# Side-chain edits in a minibinder against ribosomal protein uL29

The target is large ribosomal subunit protein uL29 from Candidatus Naiadarchaeales.

Target sequence: MAIIRKKELKAMPQSELGAKLKELRQELLSTRAKTASTKVADNPGKYKQIKKTIARIKTIASQRRYKIE

Starting minibinder: SEYAKYAPFANEDKFDDLIDDLLDVVVEVGLDSPPAEELIRVFGDSPAFLASLGPNPDLKKVKAAIERIRAAIKKYPEFAKADRLIRARVGD

Folding the sequences together gives this model.
Amino acid sequence: MAIIRKKELKAMPQSELGAKLKELRQELLSTRAKTASTKVADNPGKYKQIKKTIARIKTIASQRRYKIE
Amino acid sequence: SEYAKYAPFANEDKFDDLIDDLLDVVVEVGLDSPPAEELIRVFGDSPAFLASLGPNPDLKKVKAAIERIRAAIKKYPEFAKADRLIRARVGD
């Protein structure tokens, strides 16, 4: 999976971050469904990277709200 | 001065690097757990970014942000690794 770089995330407007978060949550659910169905972990590193990217997006969005205020 | 150990973290990139390393621990503990959600909220509720944009960074705000993060980490034993990490980066 192509990893979204921190600089790219920080450059995204808030609406684009929201869309990316939704996309990543859908990918995470799909990955969990495949693992549960096949009983084979396809790529544990990919799963962890999706989770970290979600956490990073949530952190950036929260920081922007503070900076606006 | 008493604020000198916080000065590196007035730089937004260095503050973000600290947060990124702490997020590795948050993911290990459990991203959607209530303690992890609190830490992510505390990370985002940091006034240091307002202070870091000028030639005279406000180290009181940087200290406050970092110490709020440390306090939140210490509430939850599952974040002991994060406590050791931030202590190594910032000092006691």

All structures and binding effects here are computed, not measured, and may be mistaken.

## Binder helix 2 and its surroundings

Asp13→Tyr makes the starting design, the initial parent sequence, a far poorer predicted binder. Asp13 in binder helix 2 has no stable contact with the target, and the mutant has no reliable bound position. No lost contact explains this, although the edit removes a negative charge near target Lys10.

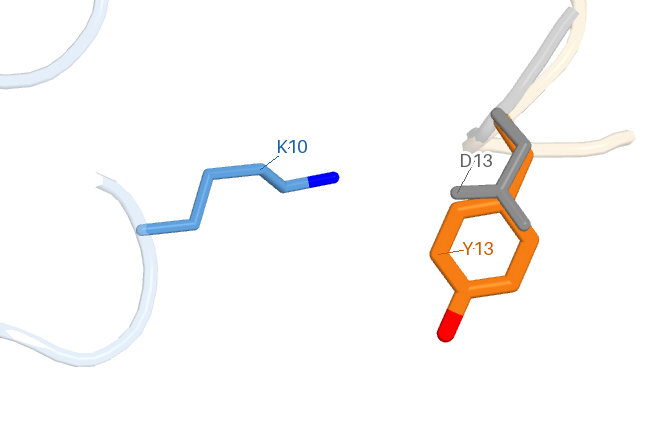
Asp13→Tyr overlaid on the parent's pose near target Lys10, with the old side chain gray, the new one orange and target residues blue. In every panel, a dashed line is a polar contact in that particular model; the text goes by what most predictions agree on, which may be fewer bonds.

Glu12→Asp/Asp16→Arg is predicted to destabilize the complex severely. Both original helix 2 residues form salt bridges with target Lys10, whereas the mutant's placement is uncertain. A shorter acid may not reach the lysine and an arginine may repel it, but the two effects cannot be separated.

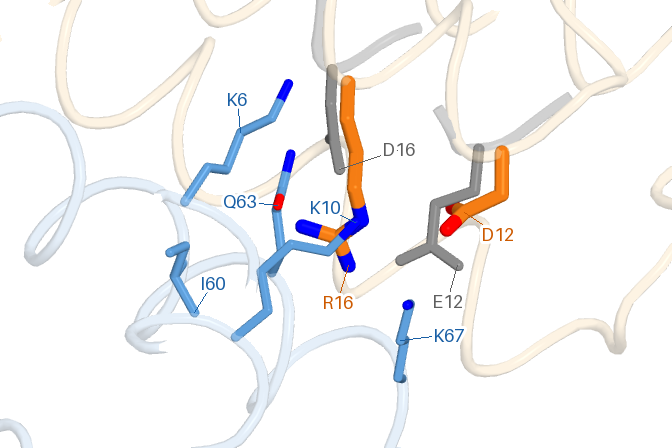
Glu12→Asp/Asp16→Arg overlaid on the parent's pose, with target Lys6, Lys10, Ile60, Gln63 and Lys67.

With Glu28→Arg/Ile40→Val, the design is much less likely to bind, by the model. Glu28 in helix 2 only grazes target Lys48, while Ile40 in helix 3 rests against target Lys58. No dependable complex emerges, possibly because of the charge reversal near a lysine, the smaller packing side chain, or both.

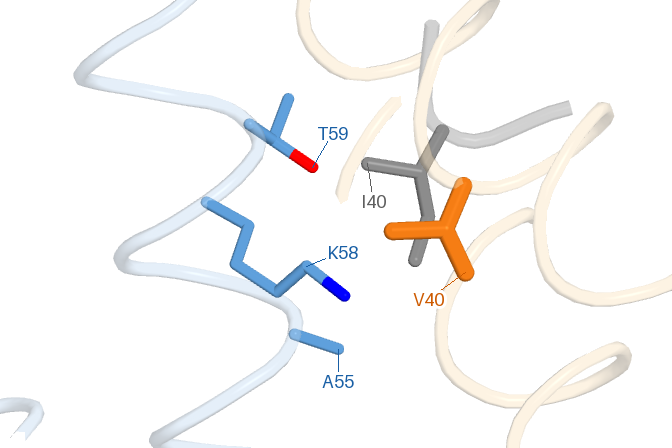
Ile40→Val overlaid on the parent's pose, with target Ala55, Lys58 and Thr59.

Asp13→Trp gives a much poorer predicted binder. As with tyrosine, an aspartate without a lasting contact is replaced and the binding mode becomes unclear. Together, these single edits suggest that position 13 needs its charge or tolerates a large ring badly.

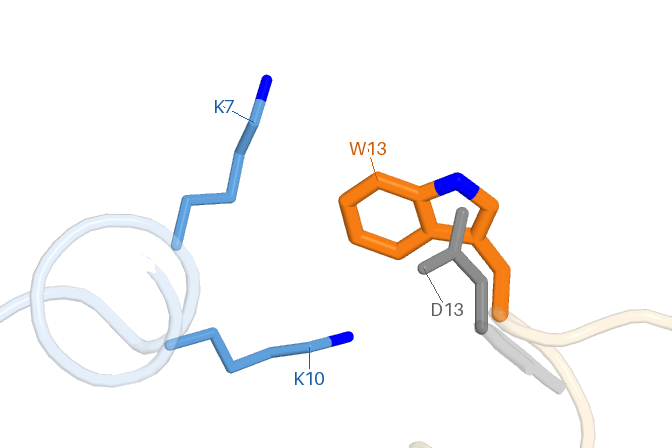
Asp13→Trp overlaid on the parent's pose, with target Lys7 and Lys10.

## The loop and its flanking helices

Asp32→Thr/Leu50→Met is predicted to destabilize the complex greatly, leaving it without a well-defined arrangement. Binder Asp32 lies in the loop between helices 2 and 3 and brushes target Arg25 and Lys58, while Leu50 in helix 3 makes no persistent contact. Losing an acid beside basic residues is a plausible cause, though methionine could also disturb the binder's fold.

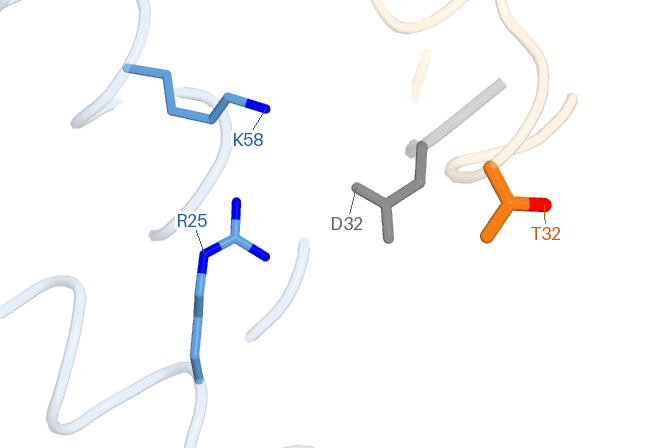
Asp32→Thr overlaid on the parent's pose, with target Arg25 and Lys58.

The mutant Asp16→Asn/Phe49→Leu is far less likely to bind, by the model, and cannot be placed with confidence. Asparagine keeps roughly the shape of Asp16 but lacks the charge behind its salt bridge with target Lys10. This fits a need for an acid here, as does the earlier arginine mutant. However, the edit at Phe49, a helix 3 residue with no regular target contact, may also contribute.

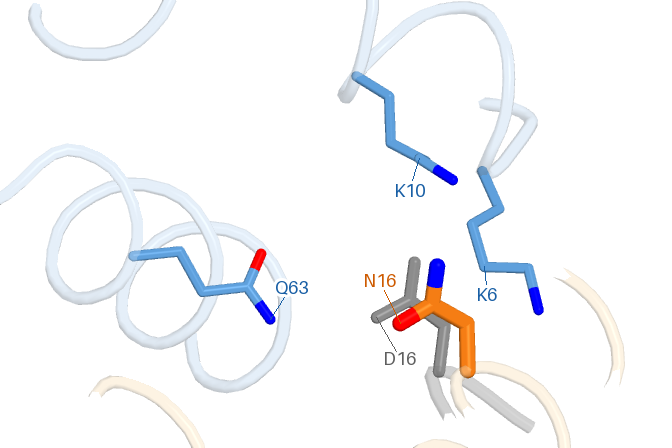
Asp16→Asn with target Lys6, Lys10 and Gln63.

Leu31→Phe leaves predicted binding about the same. In the binder loop, leucine lies against target Lys51, Ile54 and Ala55. Phenylalanine keeps Lys51 and Ile54 and reaches target Leu28, while binder Ile40 picks up Ala55. This largely nonpolar patch appears to accept either hydrophobic side chain, and the parent sequence retains leucine.

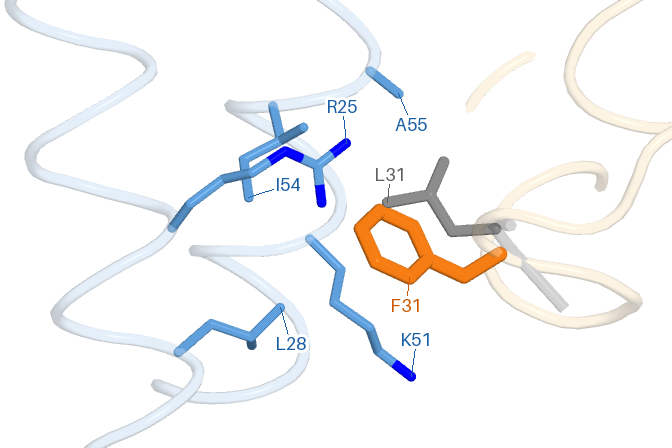
Leu31→Phe with target Arg25, Leu28, Lys51, Ile54 and Ala55.

Leu31→Lys/Ser46→Gly yields a far poorer predicted binder with no settled position on the target. Lysine brings a positive charge to the patch that leucine covers, next to target Lys51, which probably suits it badly. Ser46 has no stable target contact, but a flexible glycine there could loosen helix 3.

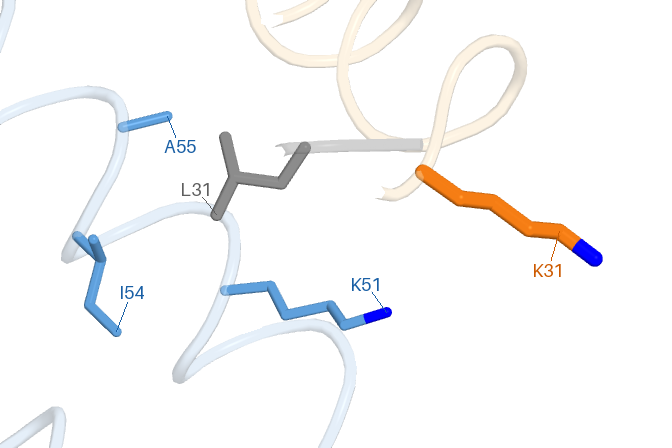
Leu31→Lys overlaid on the parent's pose, with target Lys51, Ile54 and Ala55.

## Helix 3 and the neighboring surface

Ser46→Asn/Leu85→Ile is predicted to stabilize the complex, and this mutant becomes the parent sequence. Neither position, in binder helices 3 and 5 respectively, touches the target consistently before or after. The contacts therefore do not explain the gain, and neither edit can be credited alone.

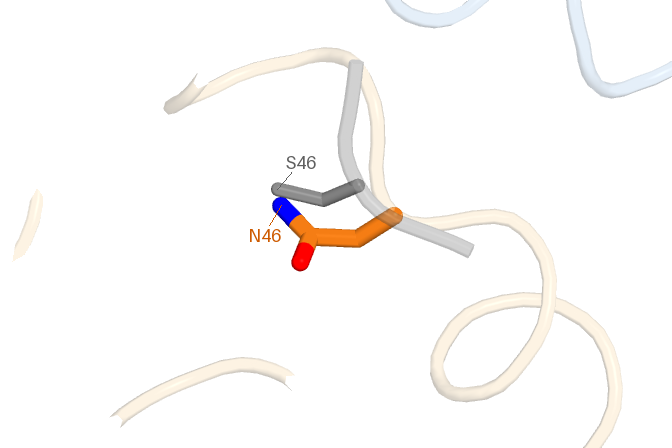
Ser46→Asn, with no target residue close enough to be drawn.

Asp17→Glu/Gly44→Lys makes the new parent sequence much less likely to bind, by the model. Asp17 in helix 2 forms a salt bridge with target Lys6, and Gly44 in helix 3 skims target Thr59, Ser62 and Gln63. The mutant has no trustworthy docked structure. Lysine may crowd the target helix where glycine leaves room, although the longer acid could also fit Lys6 less well.

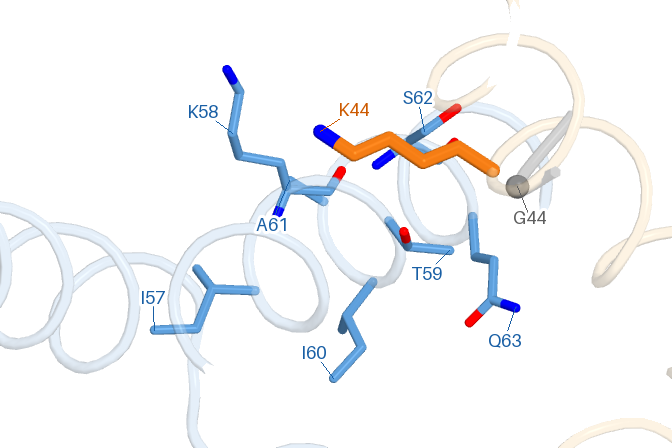
Gly44→Lys overlaid on the parent's pose, with the target stretch from Ile57 to Gln63.

Glu37→Asp/Ala64→Leu is a better predicted binder, and both edits pass into the parent sequence. Glu37 in helix 3 makes only slight contact with target Lys58, whereas Asp37 forms a salt bridge with it. Elsewhere, binder Asp20 stops packing against target Lys6. The shorter acid may position its charge better, but an indirect effect from helix 4 remains possible, even though position 64 has no lasting target contact in either form.

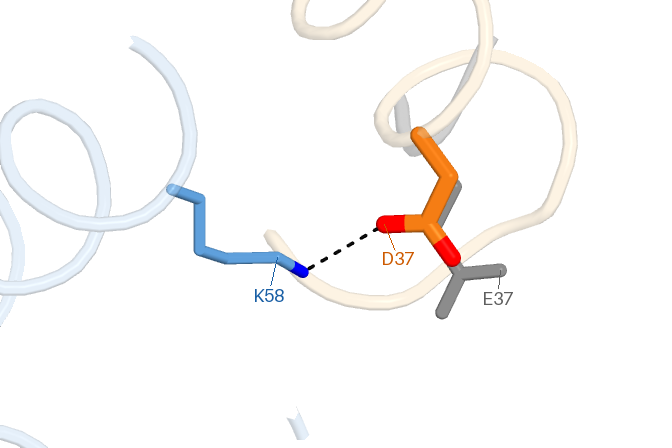
Glu37→Asp with target Lys58.

For Leu23→Trp/Asp45→Ser, the prediction is a strongly destabilized complex of uncertain geometry. Leu23 in helix 2 nestles against target Lys52, Ala55 and Arg56, a site that may be too tight for tryptophan. Asp45 in helix 3 only grazes target Ser62, but its replacement also removes negative charge near a basic surface.

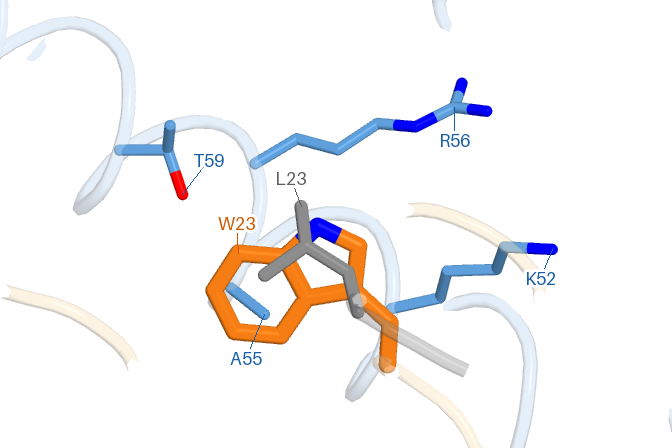
Leu23→Trp with target Lys52, Ala55, Arg56 and Thr59.

Asp32→Glu/Ile40→Ala produces a much poorer predicted binder. In the current parent sequence, loop residue Asp32 forms salt bridges with target Arg25 and Lys58, and Ile40 packs against target Lys58 and Thr59. Glu32 holds no steady contact despite keeping the charge, and Ala40 trades the packing for a backbone hydrogen bond with Thr59. The acid's length and the hydrophobic bulk may both matter.

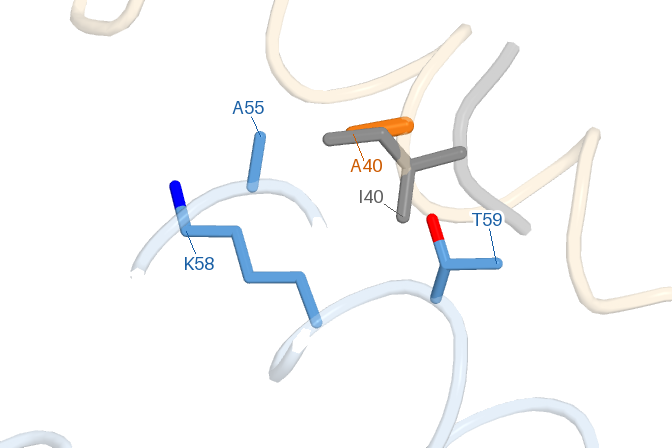
Ile40→Ala with target Ala55, Lys58 and Thr59.

By the model, Asp32→Pro/Phe43→Glu is far less likely to bind, and its bound arrangement is unresolved. Proline cannot make the salt bridges of Asp32 and restricts the loop backbone. Phe43 in helix 3 touches target Thr59 only lightly, but replacing its ring with a charge could upset the binder's own packing. Either edit could be responsible.

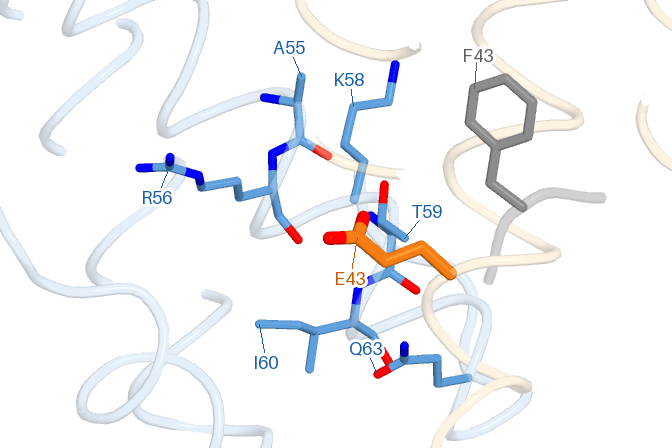
Phe43→Glu overlaid on the parent's pose, with target Ala55, Arg56, Lys58, Thr59, Ile60 and Gln63.

## The site facing target Gln63

Pro47→Lys gives a better predicted binder and is carried into the parent sequence. Proline in helix 3 has no sustained target contact, whereas lysine lies along target Gln63 and hydrogen-bonds to it. Binder Asp13 also gains a salt bridge with target Lys10. A long, flexible side chain seems to suit the neutral glutamine, and removing proline may also relax the helix.

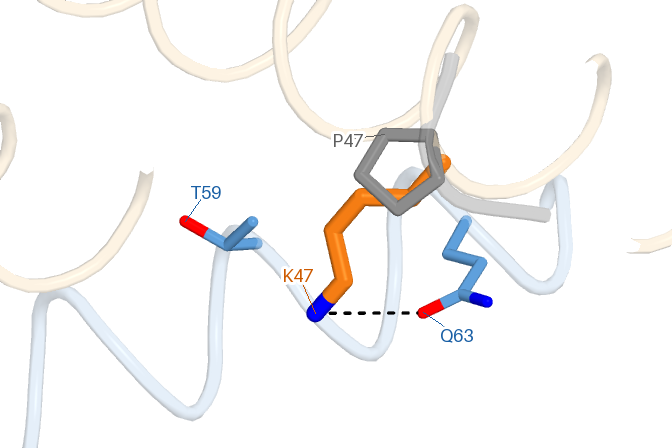
Pro47→Lys with target Thr59 and Gln63.

With Lys47→Arg, the mutant is about as likely to bind as the parent sequence, by the model, and lysine stays. Arginine still packs against target Gln63, but the hydrogen bond disappears, as does the salt bridge from binder Asp13 to target Lys10. This suggests that the packing or the removal of proline matters more than those particular bonds.

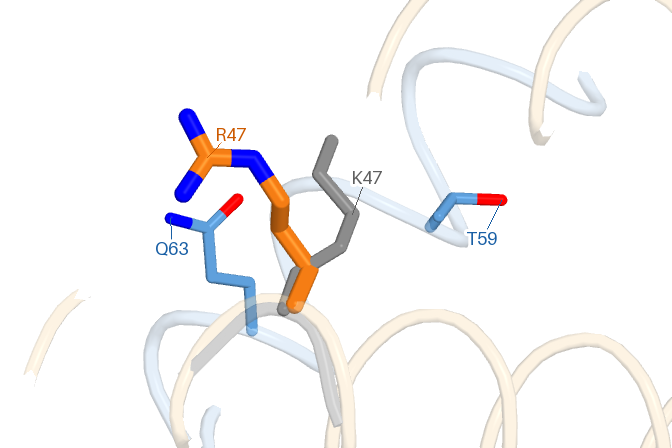
Lys47→Arg with target Thr59 and Gln63.

## What the target wants from a binder

The best design carries Glu37→Asp/Ser46→Asn/Pro47→Lys/Ala64→Leu/Leu85→Ile. It is a far better predicted binder than the starting design, and its interface is modelled with confidence.

Final minibinder: SEYAKYAPFANEDKFDDLIDDLLDVVVEVGLDSPPADELIRVFGDNKAFLASLGPNPDLKKVKLAIERIRAAIKKYPEFAKADRIIRARVGD

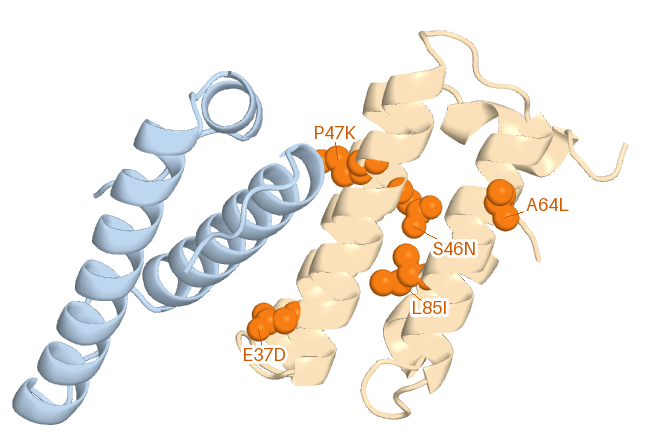
The whole final complex, with the target pale blue, the binder pale orange and the side chains that differ from the start as orange spheres.

The predictions favor acids facing the target's basic residues. Along binder helix 2, Asp13, Asp16 and Asp17 engage target Lys6 and Lys10, while Asp20 pairs with Lys52 and Arg56, and Asp24 with Lys52. Binder Asp32 and Asp37 meet target Lys58, and Asp32 also reaches Arg25. Aspartate appears preferable to glutamate at 32 and 37, although only paired edits support this.

Among these charges, the predictions favor hydrophobic side chains. Binder Leu23, Val27, Leu31 and Ile40 cover the target helix from Lys51 to Thr59, with phenylalanine also tolerated at 31. Further along, binder Arg41 makes a backbone hydrogen bond with target Ser62, and binder Lys47 and Ala48 rest against target Gln63. Lysine and arginine serve about equally at 47.

The clearest thing to avoid is a large aromatic residue at binder position 13. Less certainly, because each comes with a second edit, the predictions disfavor losing the acid at 16 or 32, placing a positive charge at 28 or 31, enlarging Leu23 or Gly44, and shrinking Ile40.